# Fitting a minibinder to a helical face of NusB

The site on NusB, a transcription antitermination protein from Thiobacillus denitrificans, posed a problem of mixed chemistry. Aromatic and aliphatic side chains lay among amides and charges, so a 71-residue minibinder had to cover greasy surface without stranding the polar groups beside it.

Target sequence: MAGSRKVAREFTLQGIYAWMIGGADVTLIAANLKEDEQFKRADEAYFRTLLYGVLKEEDMLSSRIAPLLDRAVAELSPIERSILLIGAYELLHCPDVPWRVAINESVELAKKFGGTDGHKYINGVLDKLAQDVRAVEIEHAKKRD

Starting binder: MLTKNQLKIIRLVFRFLSDLVDENGEEVSDSEKEIFFKFAESGSEESFKEVEKLFKKHESKDLKEVRKLLQ

Computed backbone of the complex, before any changes:
């Protein structure tokens, strides 16, 4: 059975959150998540791409997000910050993920785990980023519409 | 650096919240999410007291495992 990228994103969120809270070894974080019975549903390769990619690029991703925020990065909840990092990573580094999918999946994570209306904030920030880094893809979609 | 037990607590919090939303269609209030994430951040007996009611209310199968991890 092919693994789910949606489930991979949920486990990646958990991993980034754990890293933010305690700075745990990425390998220990990943091993713990793989012990979850539900992890067998995840696209494991995509989970590894996201988790290790986001943590490797965290400073750069934060610097790309920061100008788009209405507050300091440190003022974001750990959940909001983690979701934005995943969405930014997909927009910047995962061209096989359409920009609408990257944004919508981050919005869905925010609905499930974030505060009320957090998903609207996430959507606004990632839409601004996509207009910058996915401009060619967005323009091609306008021609098809 | 987080221990193995603290990582398990975080995983159980996320699984509990996901199950409430996906399986029950419940809206979990901001205050309830705050209680769960406060517990995920600390892993302490003190913060567990606030979340234990919610585990019991929803008859969570994970309650015994969480208590064991806190010992």
């Amino acid at each position: 059975m092919a693994g789910s990228r949606k489930v991979a994103r949920e486990f990646t969120l958990q991993g980034i959150y754990a890293w933010m809270i305690g700075g745990a070894d990425v390998t220990l974080i990943a091993a713990n998540l793989k012990e979850d019975e539900q992890f067998k549903r995840a696209d494991e390769a995509y989970f590894r791409t996201l988790l290790y990619g986001v943590l490797k690029e965290e400073d750069m991703l934060s610097s790309r997000i920061a100008p788009l925020l209405d507050r300091a990065v440190a003022e974001l909840s750990p959940i909001e910050r983690s979701i934005l990092l995943i969405g930014a990573y997909e927009l910047l580094h995962c061209p096989d993920v359409p920009w609408r999918v990257a944004i919508n999946e981050s919005v869905e994570l925010a609905k499930k785990f974030g505060g009320t209306d957090g998903h609207k904030y996430i959507n606004g920030v990632l839409d601004k980023l996509a207009q910058d880094v996915r401009a060619v893809e967005i323009e091609h979609a306008k021609k098809r519409d | 650096m987080l221990t193995k037990n603290q990582l398990k607590i975080i995983r159980l919090v996320f699984r509990f919240l996901s199950d409430l939303v996906d399986e029950n269609g419940e809206e979990v209030s901001d205050s309830e999410k705050e209680i769960f994430f406060k517990f995920a951040e600390s892993g302490s007996e003190e913060s567990f007291k606030e979340v234990e009611k919610l585990f019991k209310k929803h008859e969570s199968k994970d309650l015994k495992e969480v208590r064991k991890l806190l010992q």

Nothing here was made or assayed; structures and binding outcomes alike were computed. A script chose the binder replacements, and each variant was built on and compared with the incumbent, the best design so far. Only improvements were carried forward.

## Phe14Gln

Binder Phe14, in helix 1, lay against target Leu13, Gln14, Tyr17, Ile79 and Phe113. Phe14Gln was evaluated for binding, and the prediction was strongly unfavorable. Of those partners, the glutamine kept only Gln14. A polar amide probably suited this largely hydrophobic patch poorly.

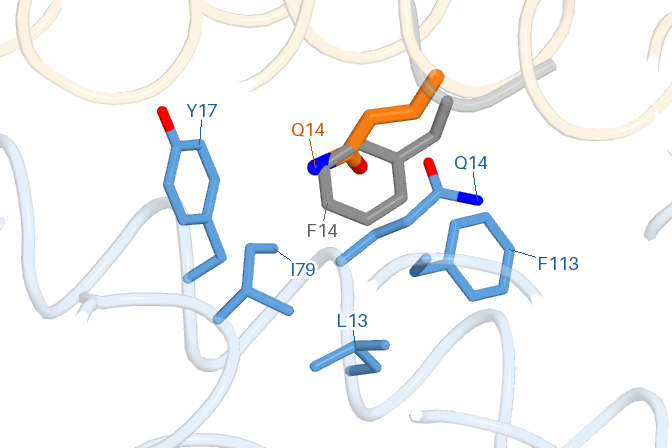
Phe14Gln, with the old side chain gray, the new one orange, and target Leu13, Gln14, Tyr17, Ile79 and Phe113 blue. The close-ups each come from a single predicted structure, whose polar contacts are dashed; the text follows the consensus of the predictions, so the two can differ.

## Lys8Met + Leu17Phe

In helix 1, Lys8 grazed target Asn32 and Glu35, while Leu17 rested on target Phe113. With Lys8Met + Leu17Phe, predicted binding deteriorated versus the incumbent. The methionine only brushed Asn32, and the ring still met Phe113. The extra bulk found no new partner, but neither replacement could be blamed separately.

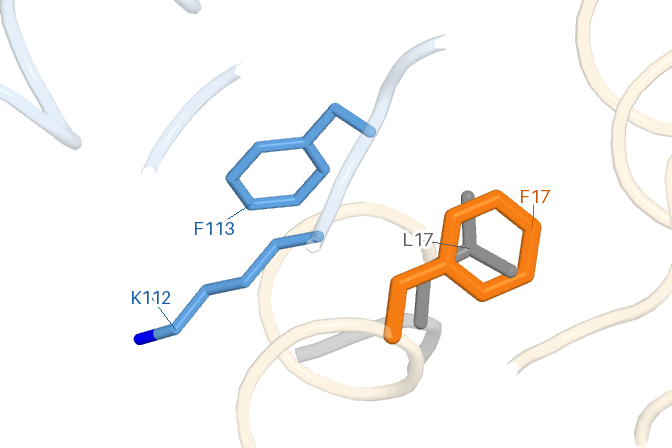
Leu17Phe beside target Lys112 and Phe113.

## Leu17Lys

Leu17Lys put a charge where the binder's leucine touched target Phe113. By prediction, it left the binder holding far less tightly. The lysine kept that contact and hydrogen-bonded to the backbone of target Phe113 and Gly114, but binder Ser18 and Val21 lost their hold on target Lys112. Desolvating an amine near another lysine may have cost more than the new bonds repaid.

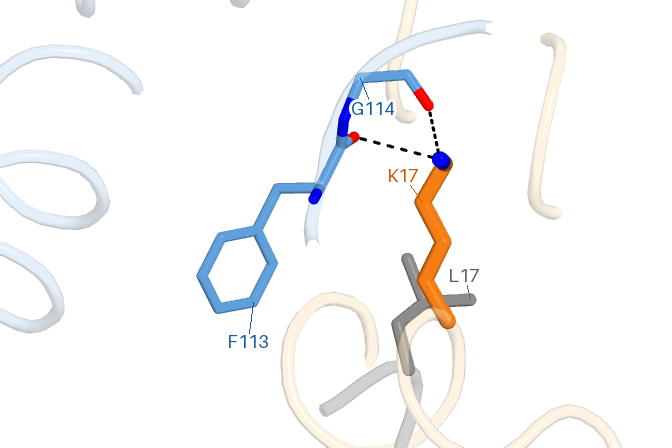
Leu17Lys with target Phe113 and Gly114.

## Phe36Ala

Binder Phe36, in helix 2, had no lasting target contact. Phe36Ala was flagged as probably tighter in the model and became the incumbent. The alanine made no contact either, and binder Ser18 lost its hydrogen bond to target Lys112, so the contacts did not explain the gain.

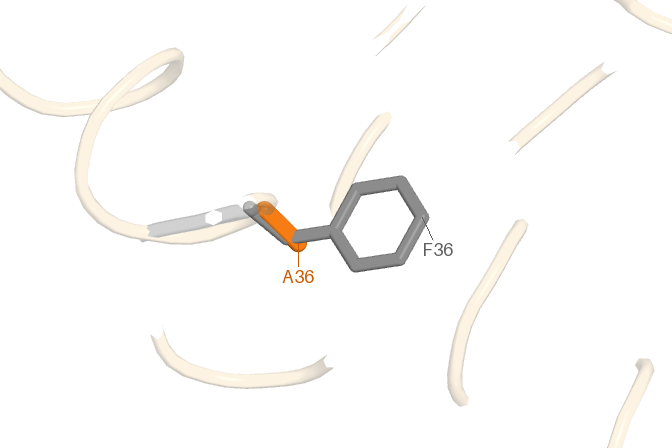
Phe36Ala, with no target residue near enough to draw.

## Glu26Asp

Binder Glu26 sat in a loop without a steady target partner. Glu26Asp was assessed, and the computed call was neutral, so the incumbent stayed. The aspartate was equally unengaged, and despite small contact shifts elsewhere, shortening a free acid apparently mattered little.

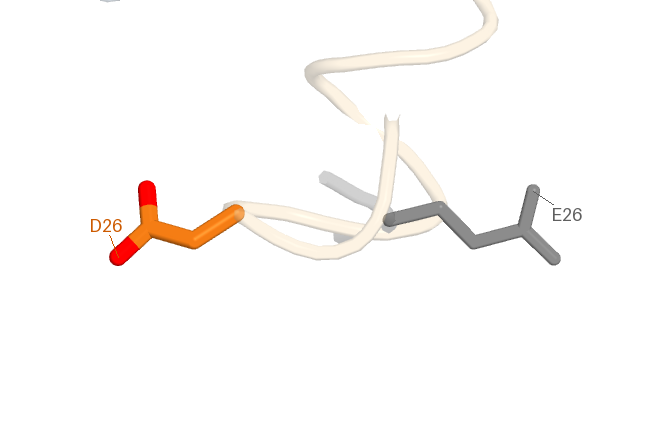
Glu26Asp, with the old binder laid onto the new pose and no target residue within drawing range.

## Ala40Val

Ala40, in binder helix 2, touched target Tyr17. With Ala40Val, predicted binding improved, and this variant became the incumbent. Valine kept the same partner, perhaps covering its ring more fully. Contacts also shifted elsewhere: binder Leu2 gained a backbone hydrogen bond to target Gly23, while binder Leu17 left target Phe113. The benefit may therefore not have been purely local.

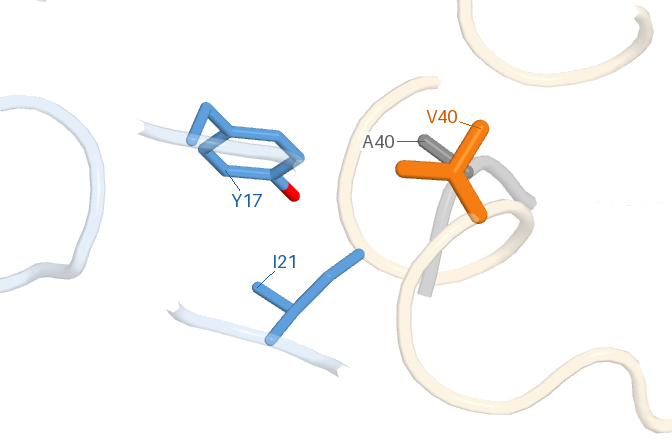
Ala40Val beside target Tyr17 and Ile21.

## Glu50Ser + Lys53Arg

Neither Glu50 nor Lys53, both in binder helix 3, steadily touched NusB. Glu50Ser + Lys53Arg was predicted to leave the binder much more loosely bound. The new side chains also stayed off the target, and the scattered contact changes elsewhere offered no clear explanation.

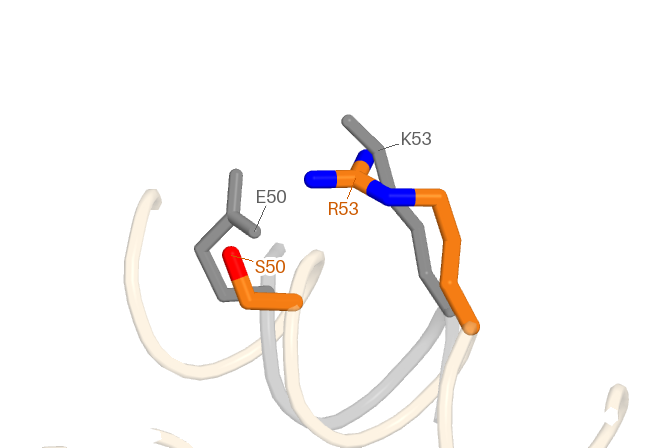
Glu50Ser + Lys53Arg, with no target residue close enough to show.

## Leu7Phe

Leu7, in binder helix 1, nestled among target Ala24, Leu28, Ile29 and Asn32, its backbone hydrogen-bonded to the last. Leu7Phe was flagged as far looser in the prediction. The ring lost Ala24 and that hydrogen bond, and the binder's first two residues let go of target Gly23. It was probably too bulky to let the N-terminus settle.

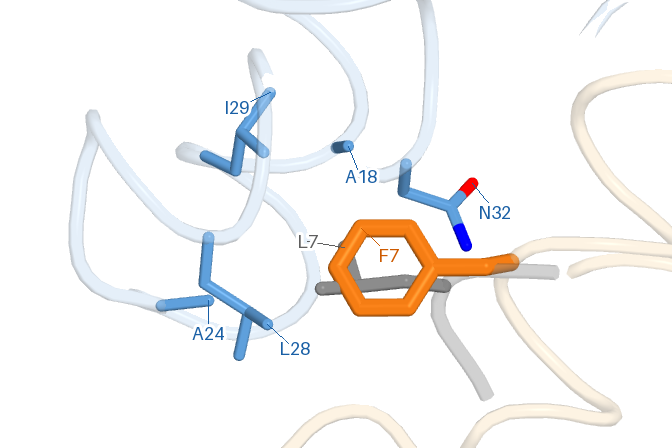
Leu7Phe among target Ala18, Ala24, Leu28, Ile29 and Asn32.

## Glu26Asp in the Val40 background

Binder Glu26 still had no steady partner when Glu26Asp was evaluated on the newer incumbent. The predicted effect was again neutral, and the replacement was not kept. No contacts changed, consistent with a loop position indifferent to the length of its acid.

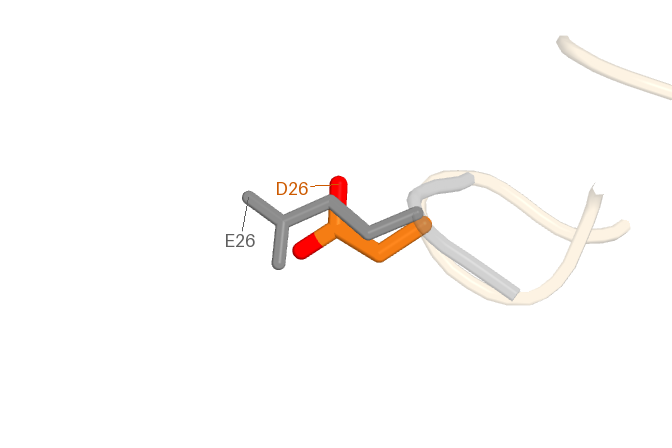
Glu26Asp, with no target residue in drawing range.

## Glu50Ser

Glu50Ser alone removed the helix 3 acid, which lay off the interface. Computed binding deteriorated sharply, so this replacement could do the damage without Lys53Arg. Serine made no target contact, and the binder's N-terminus lost target Gly23, though other contacts formed. The cause was unclear; serine's weaker helix preference or the lost charge may have unsettled the binder's fold.

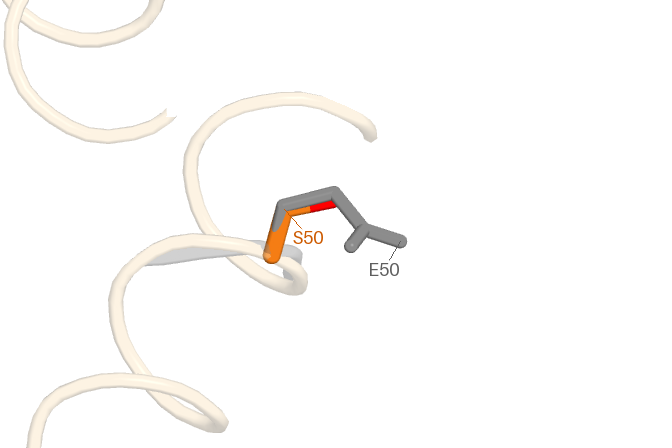
Glu50Ser, too far from the target for any of its residues to be drawn.

## Arg11Gln

Arg11, in binder helix 1, hydrogen-bonded to the backbone and side chain of target Asn32, lay along target Leu33 and Asp36, and formed a salt bridge with target Glu35. Arg11Gln left the binder with much weaker expected binding. Glutamine managed only a hydrogen bond to Asp36, presumably lacking the reach and charge for this acidic stretch.

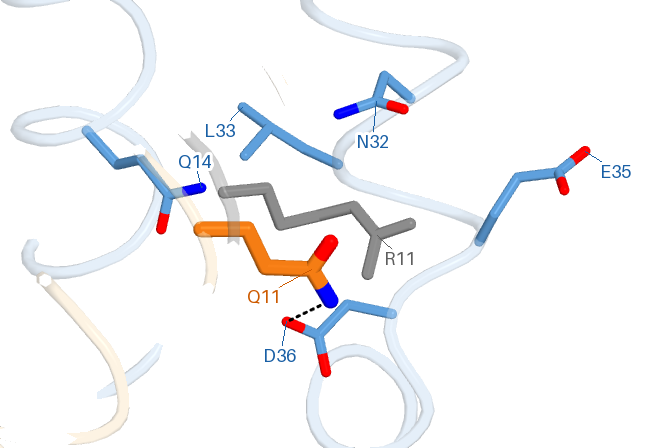
Arg11Gln with target Gln14, Asn32, Leu33, Glu35 and Asp36.

## Leu7Tyr + Ile10Val

Binder Leu7 lay among target Ala24, Leu28, Ile29 and Asn32, and Ile10, a turn along, touched target Ala18. Leu7Tyr + Ile10Val was flagged as probably far looser in the model. Tyrosine retained only Ile29 and Asn32, while valine met target Gln14 instead. The loss of contact with target Gly23 echoed Leu7Phe and suggested crowding, although the valine's share could not be separated.

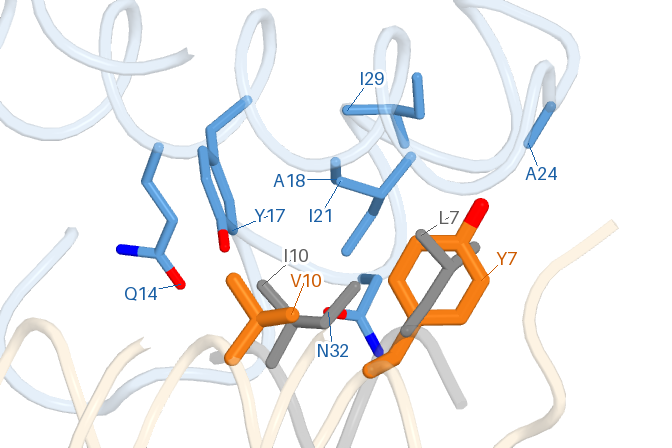
Leu7Tyr + Ile10Val near target Gln14, Ala18, Ala24, Ile29 and Asn32.

## Lys4Met + Gly43Leu

Lys4, early in binder helix 1, leaned on target Leu28, while Gly43 sat in a binder loop without steady target contact. Lys4Met + Gly43Leu was evaluated, the computed call was favorable, and both were carried forward. Methionine touched target Asn32 as well as Leu28, the new leucine stayed off the target, and binder Leu17 regained target Phe113. An uncharged chain plausibly suited Leu28 better, but either replacement could have supplied the gain.

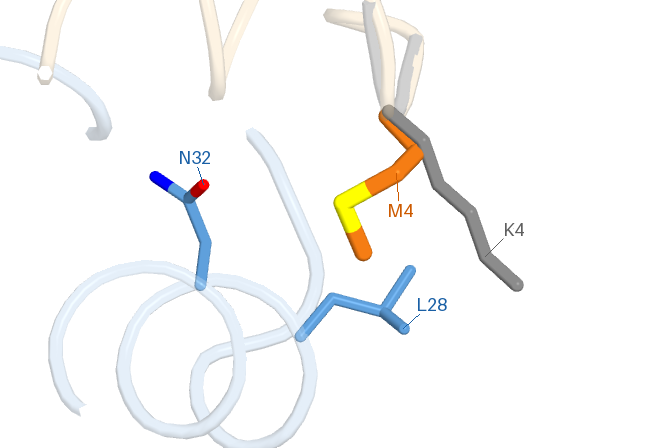
Lys4Met beside target Leu28 and Asn32.

## Glu41Ser

Glu41, in binder helix 2, lay against target Tyr17 and Ile21 and hydrogen-bonded to the tyrosine. With Glu41Ser, predicted binding held steady, and the incumbent remained. Serine scarcely reached either residue, so the glutamate's contacts may only have offset the cost of desolvating it.

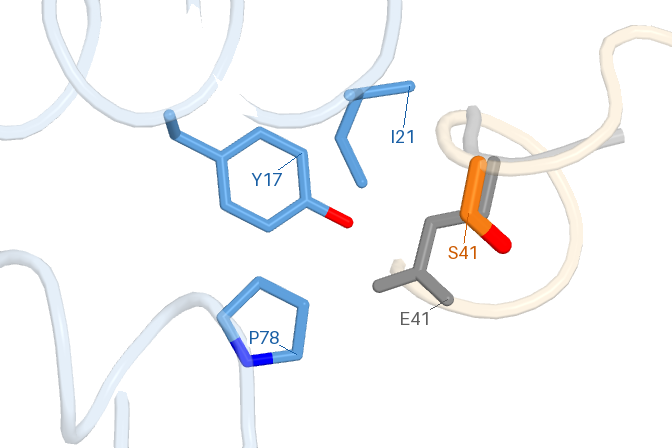
Glu41Ser with target Tyr17, Ile21 and Pro78.

## Leu2Phe

Leu2, in the binder's N-terminal loop, touched target Ala18 and Gly22 and shared a backbone hydrogen bond with target Gly23. Leu2Phe was predicted to leave binding about as tight and was not retained. The ring preserved these contacts and added target Ile21, suggesting room for bulk but little reward.

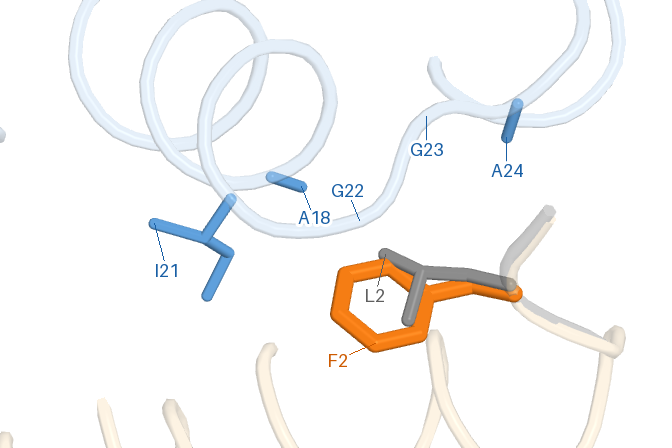
Leu2Phe near target Ala18, Ile21, Gly22, Gly23 and Ala24.

## Met4Gln + Arg11Tyr

Binder Met4 covered target Leu28 and Asn32, while binder Arg11 hydrogen-bonded to Asn32 and lay along target Leu33, Glu35 and Asp36. Met4Gln + Arg11Tyr was flagged for much looser predicted binding. Both new side chains merely skimmed the surface. Given Arg11Gln, losing the arginine was a likely cause, though Met4Gln may have contributed.

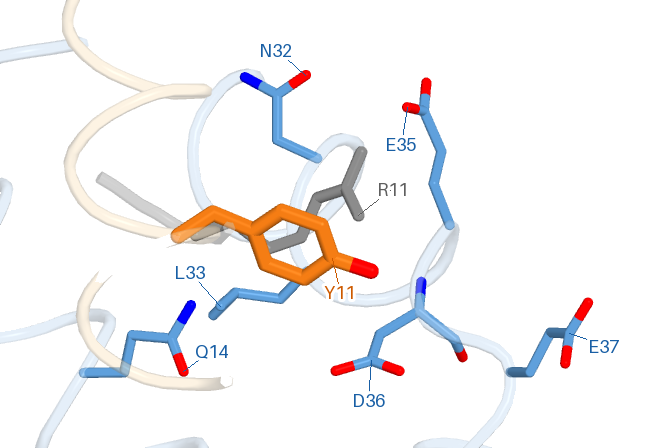
Arg11Tyr with target Gln14, Asn32, Leu33, Glu35 and Asp36.

## Phe14Ile

Binder Phe14 now contacted target Gln14, Tyr17, Ile79 and Phe113. Phe14Ile was assessed, and the predicted call was neutral, so phenylalanine stayed. Isoleucine kept only target Gln14, just as glutamine had, so contacts did not explain their different outcomes. Hydrophobicity may have mattered more than the ring, although the two variants had different backgrounds.

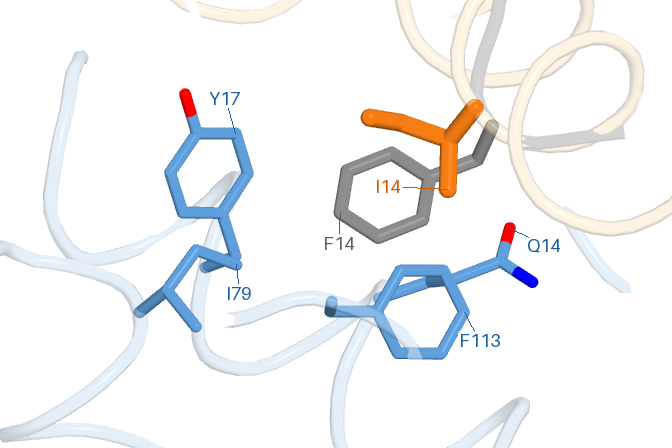
Phe14Ile among target Gln14, Tyr17, Ile79 and Phe113.

## Phe36Ala + Ala40Val + Lys4Met + Gly43Leu

The best design overall carried these four replacements and was predicted to bind far better than the start, with a confidently modelled interface.

Final binder: MLTMNQLKIIRLVFRFLSDLVDENGEEVSDSEKEIAFKFVESLSEESFKEVEKLFKKHESKDLKEVRKLLQ

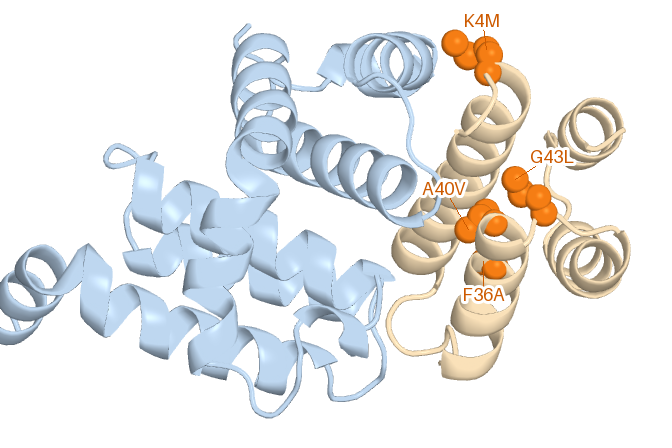
The final complex, with NusB pale blue, the binder pale orange, and side chains that differ from the start as orange spheres.

## What NusB asked of a binder

The predictions favored an interface carried by binder helix 1. It called for leucine at position 7 against target Leu28 and Ile29, arginine at 11 along target Asn32 to Asp36, a hydrophobic phenylalanine or isoleucine at 14, and leucine at 17 beside target Phe113. In helix 2, they favored valine over alanine at 40, against target Tyr17, and alanine over phenylalanine at 36. Methionine at 4 and leucine at 43 were supported only as a pair. Salt bridges from binder Arg15 and Asp22 to target Asp36 and Lys112, respectively, were modelled but never probed.

Binder positions 2, 26 and 41 tolerated the replacements tried. The predictions argued against aromatic bulk at 7, giving up the arginine at 11, a polar amide at 14, lysine at 17, and serine at 50, even though that position lay off the interface.